# A minibinder against a Corynebacterium carboxymuconolactone decarboxylase-like protein

The target was a Corynebacterium protein containing a carboxymuconolactone decarboxylase-like domain, and the sequence used may be only one domain of it. The site was a largely helical surface, with nonpolar patches bordered by charged residues and loops.

Target sequence: MFPAVGRARRNFLPWLVYSGMLMPFGILSRQESELIILRVAALRDADYELEHHKRLGKKAGLTTADIEAVQQAEHGLTGRRGMLIDATDDLIRHRQISDAVYAELMRHINEKELTALLLLVTNYDGLATLMDVLHVPLDEPRP

The starting binder had 65 residues, forming two helices joined by a loop: HSEEELEEILEEVEKIVEEFKEEVEKTAKEFGLKYTDETKDYVEDFGEFAQDLLKKILKRLLENQ

This is the structural model for those sequences.
């Protein structure tokens, strides 16, 4: 076993458990989580993350229109979804949620959901940085 | 790098992902969270993403040695 593999186990197993606990237990829906991840990937130009989560988002029930919307500069989503994505935009672009967005966001979500949003966005923003530094490629084309 | 090194990486990634799935279920039960069929499906889907990601990361790290 090579040292890089040993380091990967020590570092990535806890990270996977953390990441895997963020989404499945009903705080934010799977569709909402996938929309947020897709928006982070689009804003970060993280093609690997984007392509994988397009597939996962479709499996979760996101439509093609939903997936296209979060890739546009102006996403056009409204209500709760729109506010989740507006807050994501602020977090990625400014490392903060503006007072105006925060006030409107909190009309749609509670504090548990805010915590879930913050942890999810920061986790996937960090993943985008990791993939950039390591030059993680897209999948090889499937025949 | 040798084909044996790559095979060892792939086997270890599979082990890490299987441990991840076990630890999420165990942690959910310890916290009194429901581990439904929907939850399991989500964890499996994330596991597939994680397996592909870790394979690529480890290959890149090995290439940089």
């Amino acid at each position: 076993m090579f040292p890089a593999v040993g380091r990967a186990r020590r570092n990535f197993l806890p990270w996977l458990v953390y990441s895997g606990m963020l989404m499945p237990f009903g705080i934010l829906s799977r569709q909402e989580s996938e929309l947020i991840i897709l928006r982070v990937a689009a804003l970060r130009d993280a093609d690997y993350e984007l392509e994988h989560h397009k597939r996962l988002g479709k499996k979760a029930g996101l439509t093609t229109a939903d997936i296209e919307a979060v890739q546009q500069a102006e996403h056009g989503l409204t209500g709760r979804r729109g506010m989740l994505i507006d807050a994501t935009d602020d977090l990625i672009r400014h490392r903060q949620i503006s007072d105006a967005v925060y006030a409107e966001l909190m009309r749609h979500i509670n504090e548990k959901e805010l915590t879930a949003l913050l942890l999810l966005v920061t986790n996937y923003d960090g993943l985008a940085t990791l993939m950039d530094v390591l030059h993680v490629p897209l999948d090889e084309p499937r025949p | 790098h040798s084909e044996e090194e790559l095979e060892e990486i792939l086997e270890e990634v599979e082990k890490i992902v299987e441990e991840f799935k076990e630890e999420v279920e165990k942690t959910a039960k310890e916290f009194g969270l429901k581990y439904t069929d929907e939850t399991k499906d989500y964890v499996e889907d994330f596991g597939e993403f994680a397996q592909d990601l870790l394979k690529k990361i480890l290959k890149r790290l090995l290439e940089n040695q």

All structures and binding effects described here were computed, not measured. A script chose the substitutions, making each mutant from the running best. Below, "position" always refers to the binder, while names such as F12 denote target residues.

## The second helix and its neighbors

The first mutant combined F to V at position 46, L to S at 54 and R to D at 60. The phenylalanine had rested on S19 and G20, the leucine on F12, and the arginine had hydrogen-bonded to the H135 backbone. With these substitutions, the binder ended up with far worse predicted binding. No reliable pose emerged, possibly because two nonpolar side chains shrank while a hydrogen-bond donor disappeared.

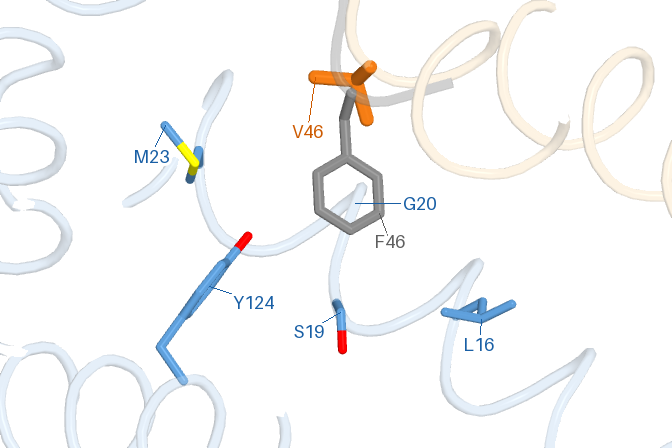
F to V at position 46 near L16, S19 and G20, with the old side chain gray, the new one orange and target residues blue. Only one of the repeated predictions is pictured each time, with dashes for its possible hydrogen bonds; the text counts only contacts that most of the models share.

Next came E to Q at position 5, Y to W at 42 and F to H at 49. The originals had touched, respectively, F2; M23, P24 and R30; and Y48, H52 and L127. The computed verdict was roughly neutral for binding, so the starting design stayed. Positions 5 and 42 kept their partners. Histidine lost L127 but hydrogen-bonded to E49 and H52, perhaps offsetting salt bridges lost nearby.

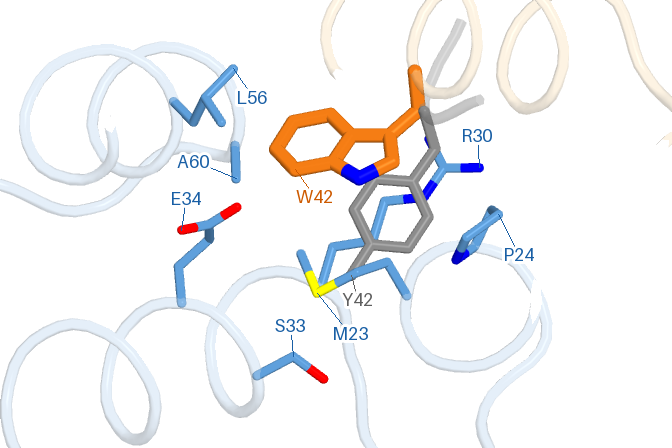
Y to W at position 42, beside M23, P24 and R30.

Y to W at position 42 recurred with L to E at 58, which had contacted A8, and L to F at 61, which had grazed L134. The prediction was that this set weakened binding. Tryptophan left M23 and reached L56, K59 and A60, glutamate paired with R9, and phenylalanine met P3 and G6. Packing lost elsewhere, on V5, L16 and P24, may have outweighed these gains.

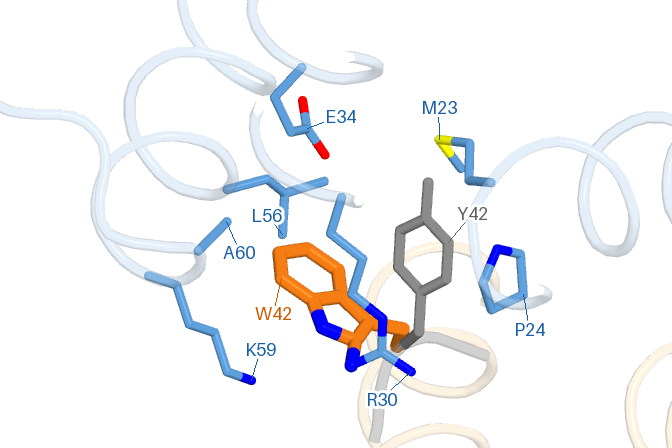
Y to W at position 42, among P24, R30, L56 and K59.

Another mutant carried Y to I at position 35, V to W at 43 and F to N at 49. Tyrosine had touched F25, valine had lacked a steady partner, and phenylalanine had lain against Y48, H52 and L127. The modelled effect was lower affinity. Isoleucine kept F25 and tryptophan reached G20 and P24, but asparagine made only a hydrogen bond to H52. Losing a ring against Y48 may have contributed.

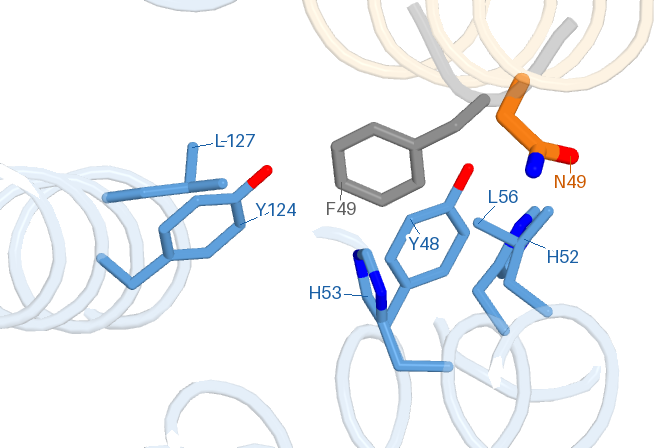
F to N at position 49, near Y48, H52 and L127.

L to A at position 33, D to G at 45 and I to L at 57 followed. Leucine had contacted F25, aspartate had formed salt bridges with R30 and K59, and isoleucine had sat among F12, L130 and L134. Due to these substitutions, the predicted interaction was severely undermined. The binder found no dependable placement. Glycine removes the charge and tends to destabilize helices, a plausible but unisolated cause.

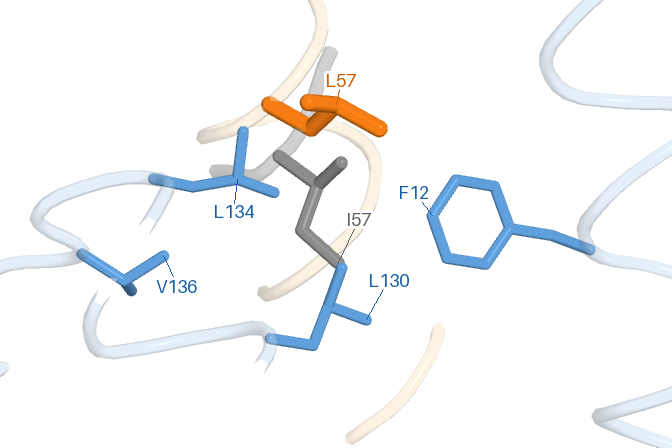
I to L at position 57, among F12, L130 and L134.

## The target surface from L16 to F25

E to A at position 5 was joined by F to L at 20 and T to N at 39. Glutamate had touched F2, phenylalanine had covered L16, V17 and G20, and threonine had met P24 and F25. As for this combination, the binder ended up binding worse in the model. The new residues kept those partners except G20. Salt bridges to R9 and R30 were lost elsewhere, suggesting an indirect cost.

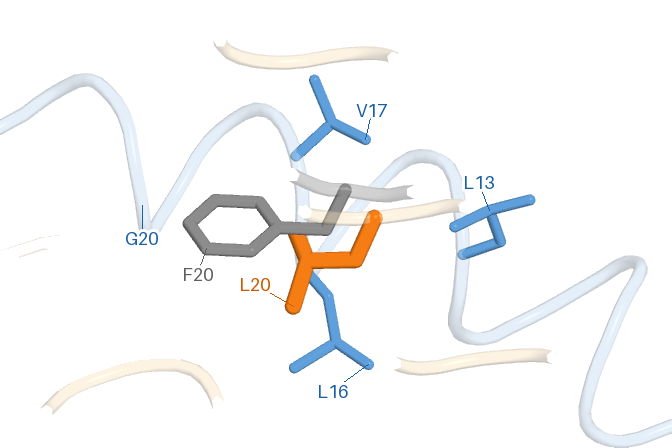
F to L at position 20, facing L16, V17 and G20.

The next mutant had E to F at position 5, A to F at 28 and Q to I at 65. Glutamate had contacted F2 and alanine F25, while glutamine had only brushed A4 and R7. The predicted verdict was strongly destabilizing for binding. With no trustworthy pose, crowding by the new ring near F25 remained only a possibility.

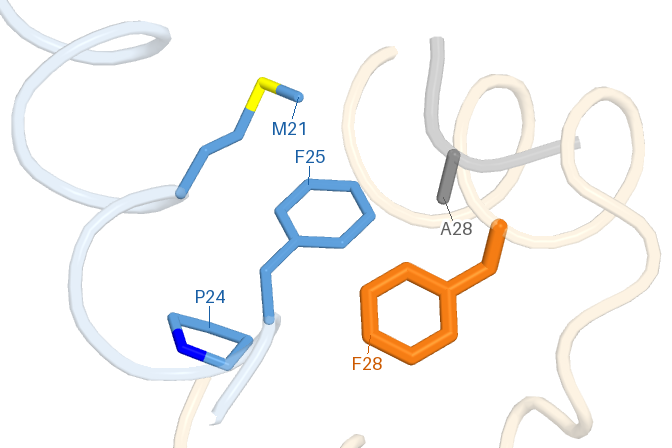
A to F at position 28, near M21, P24 and F25.

E to V at position 5, F to L at 46 and L to Y at 54 replaced residues lying on F2, on S19 and G20, and on F12. The expectation from modelling was that they greatly weakened binding. The complex had no well-defined arrangement. Leucine may have covered the flat surface at G20 less well than a ring.

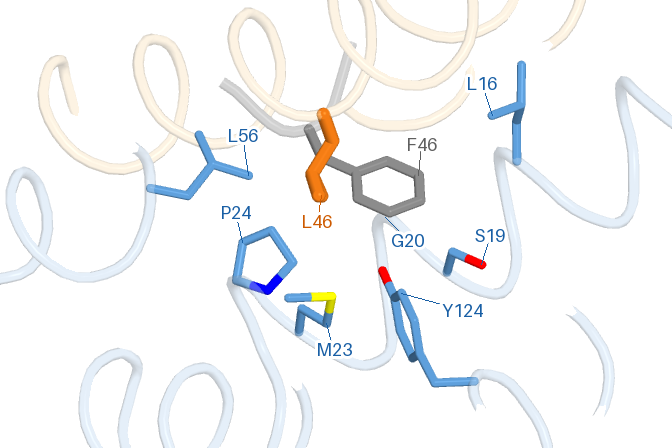
F to L at position 46, beside S19, G20 and M23.

F to N at position 46, over S19 and G20, came with E to R at 8 and L to V at 61, which had skimmed F2 and L134. What this did to the binder was sharply lower its computed affinity. Again no pose was convincing. Every replacement of this phenylalanine had fared similarly, suggesting that it mattered, although it was never changed alone.

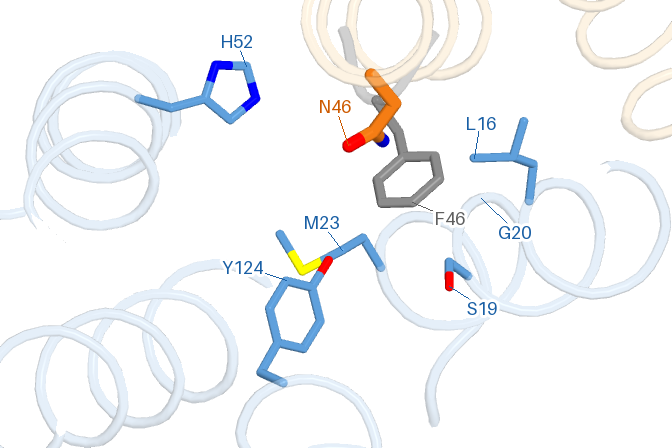
F to N at position 46, near L16, S19 and G20.

Then came F to A at position 20, A to I at 28 and Y to M at 42. Phenylalanine had covered L16, V17 and G20, alanine had touched F25, and tyrosine had met M23, P24 and R30. Due to these substitutions, the predicted interaction was reinforced, and all three entered the running best. Alanine kept only L16, isoleucine reached M21 and P24, and methionine retained tyrosine's partners. Positions 9, 24 and 31 gained packing on V5, G20 and F25. Redistributing bulk may have seated the first helix better, but no single substitution could be credited.

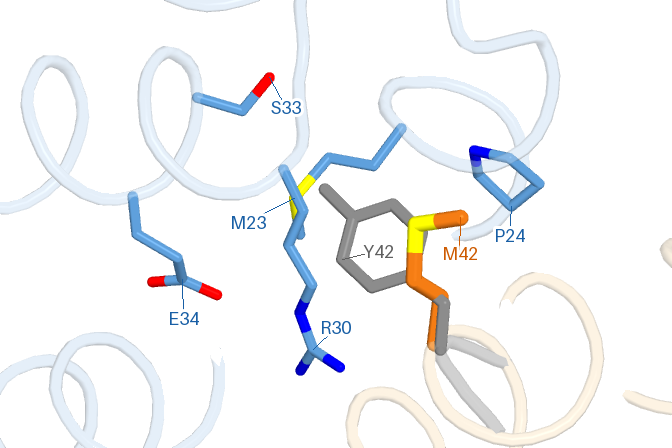
Y to M at position 42, against M23, P24 and R30.

## The F12 and Y48 patches

I to F at position 9, I to Q at 57 and L to V at 61 were tried together. The originals had touched A4 and V5; F12, L130 and L134; and L134. Here the binder ended up with far worse predicted binding. Its pose shifted, leaving phenylalanine and valine with only glancing contacts, while glutamine moved to M131 and hydrogen-bonded to H135. A polar amide probably suited the greasy F12 patch poorly.

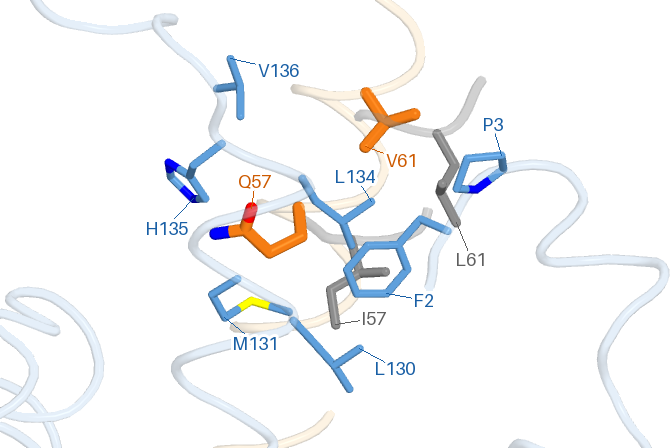
I to Q at position 57 and L to V at 61, near L130, M131, L134 and H135.

Another mutant combined V to I at position 24, A to D at 50 and I to S at 57. Valine had contacted V17, G20 and M21, alanine had grazed L16, and isoleucine had occupied the F12 patch. The computed verdict was strongly destabilizing for binding. No credible pose was found. A charge beside L16 and a small polar residue beside F12 were both plausible liabilities.

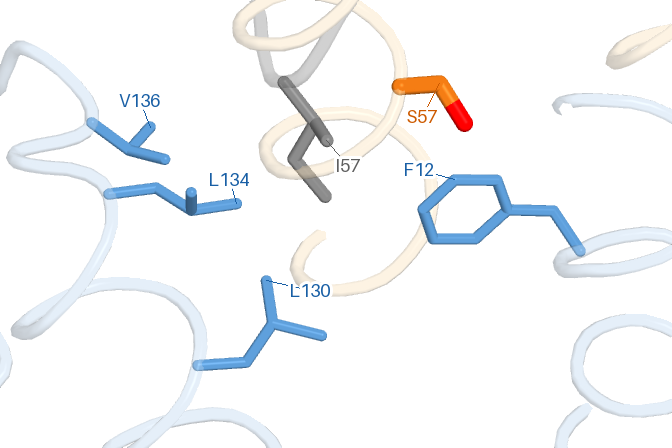
I to S at position 57, laid onto the earlier design's pose, near F12, L130 and L134.

E to Q at position 5, E to D at 19 and L to M at 53 followed. The glutamates had touched F2 and paired with R9, respectively, and leucine had rested on Y48, L127 and M131. The prediction was that binding stayed about the same, and the running best stood. Glutamine and aspartate kept those interactions, while methionine traded M131 for W15, apparently an even exchange.

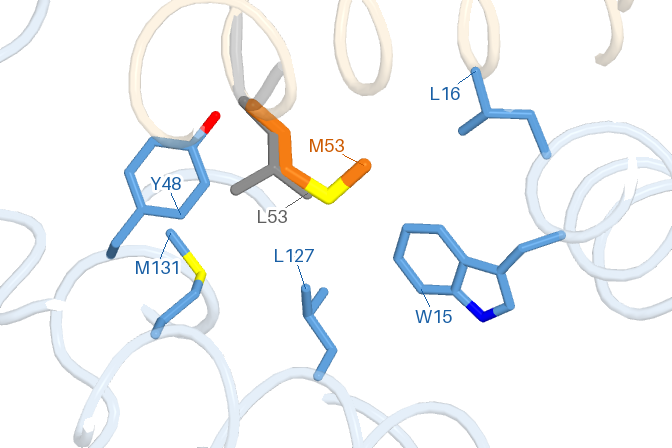
L to M at position 53, among W15, Y48, L127 and M131.

Next were A to W at position 20, I to V at 28 and K to V at 56. Alanine had touched L16, and isoleucine M21 and P24. Lysine had lain along Y48, V136 and P137 and paired with E140. The modelled effect was much lower affinity. The binder's placement became uncertain. Tryptophan may have been too bulky, or valine too short to replace lysine.

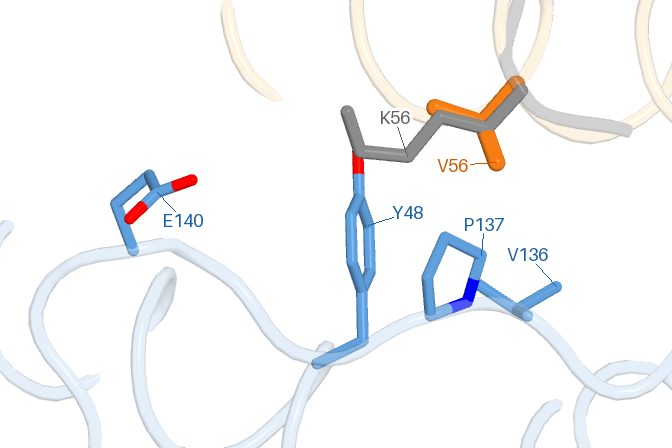
K to V at position 56, near Y48, V136, P137 and E140.

I to M at position 28, L to M at 54 and L to Y at 58 altered residues contacting M21 and P24; F12; and A8 and F12. Due to these substitutions, the predicted interaction was undermined. Position 28 exchanged M21 for F25, position 54 added L16, and tyrosine kept leucine's partners. These contacts did not explain the decline.

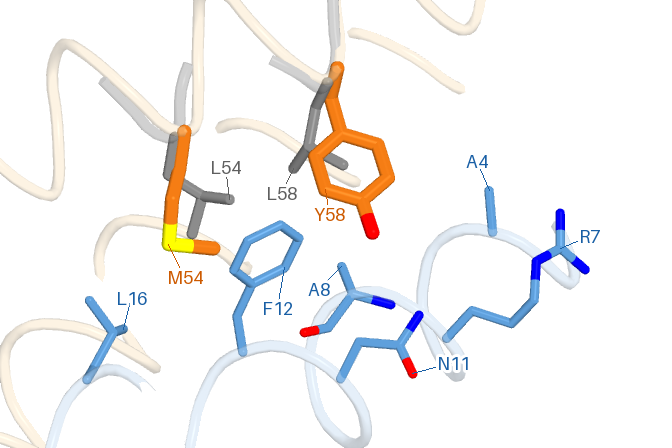
L to Y at position 58 and L to M at 54, near A8, F12 and L16.

## The first helix and the polar edges

E to R at position 12, E to A at 19 and E to F at 38 replaced glutamates that had touched V5, paired with R9 and brushed R30. As for this set, the binder ended up binding worse in the model. Arginine kept V5, alanine met L13, and phenylalanine hardly reached R30. Removing negative charge near the target's arginines, including the R9 salt bridge, was a likely cost.

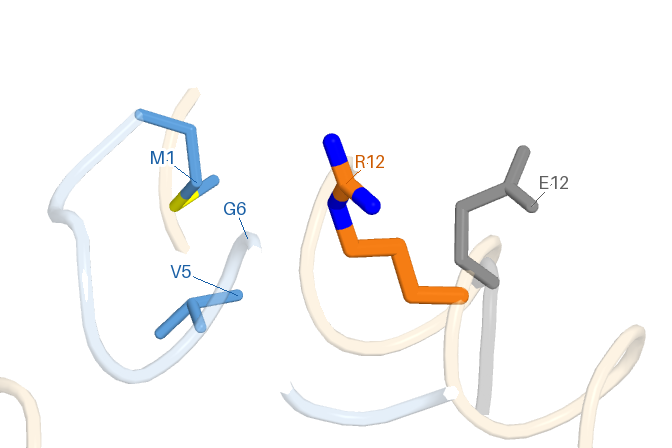
E to R at position 12, near M1, V5 and G6.

E to A at position 8 came with F to H at 49 and K to R at 56. Glutamate had touched F2, and phenylalanine Y48, H52, H53 and L127. Lysine had contacted Y48, V136, P137 and E140. The predicted verdict was stabilizing for binding, and all three were carried forward. Alanine kept F2, arginine kept only Y48 and V136, and position 41 regained a salt bridge with K59. Histidine stayed against Y48 and H52 and hydrogen-bonded to E49. A polar ring may have suited this partly polar patch, although the same substitution had appeared in a neutral mutant.

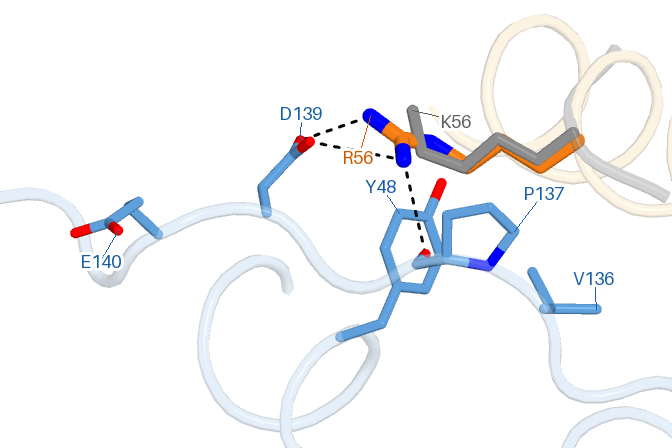
K to R at position 56, beside Y48, V136 and E140.

A further mutant had E to Q at position 5, K to S at 15 and V to I at 24. Glutamate had touched F2, lysine had lacked a consistent partner, and valine had sat on V17, G20 and M21. Modelling suggested that this weakened binding. Positions 5 and 24 kept their partners and serine hydrogen-bonded to R9, but position 9 lost A4 and V5. The larger isoleucine may have nudged the helix.

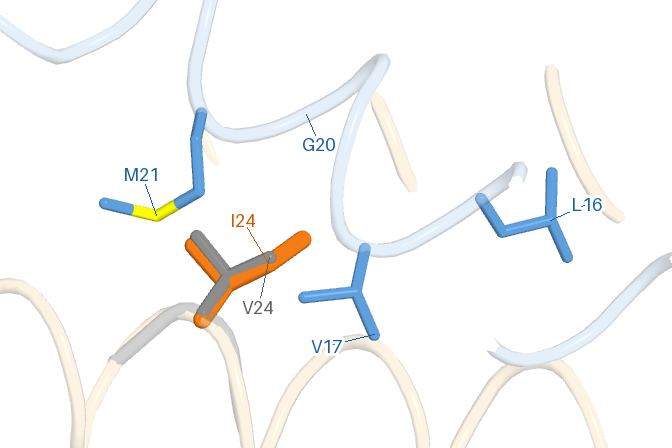
V to I at position 24, facing V17, G20 and M21.

E to D at position 19, L to Y at 33 and L to V at 62 replaced residues that had paired with R9, rested on F25 and grazed A4. Their effect was to keep computed affinity about unchanged, and they were not adopted. Aspartate held the salt bridge and added L13, tyrosine only skimmed F25, and valine made no lasting contact. These peripheral positions seemed to tolerate such changes.

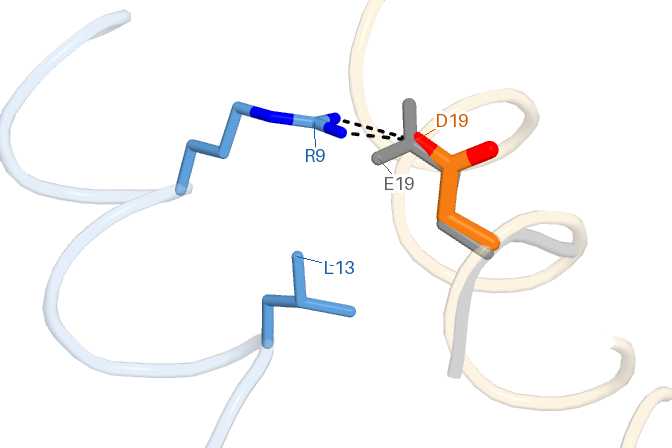
E to D at position 19, beside R9 and L13.

## The whole interface

The overall best design carried F to A at position 20, A to I at 28 and Y to M at 42, followed by E to A at 8, F to H at 49 and K to R at 56. It was predicted to bind far better than the start, with a confidently modelled interface.

Final sequence: HSEEELEAILEEVEKIVEEAKEEVEKTIKEFGLKYTDETKDMVEDFGEHAQDLLKRILKRLLENQ

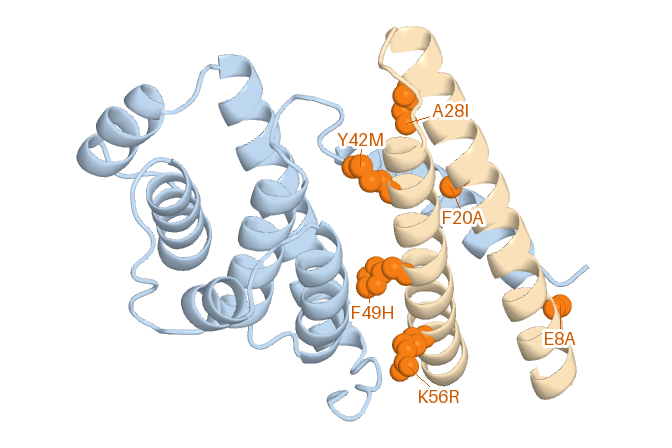
The final complex, with the target pale blue, the binder pale orange and side chains differing from the start as orange spheres.

Because substitutions always came in groups, preferences at single positions were inferences. The predictions favored a nonpolar face on the second helix: phenylalanine at position 46 over S19 and G20, leucine or methionine at 53 against Y48, and leucines at 54 and 58 with isoleucine at 57 around F12. Along L16 to F25, they favored the combination of a small residue at position 20, valine at 24, isoleucine at 28 and methionine at 42.

Around that core, the predictions favored acidic residues at positions 12 and 19 near R9 and at 41 and 45 near R30 and K59, a ring such as histidine at 49, and long basic side chains at 56 and 60. They argued against replacing the ring at position 46, putting polar residues at 50, 54 or 57, placing tryptophan at 20 or phenylalanine at 28, and removing the acids that faced the target's positive charges.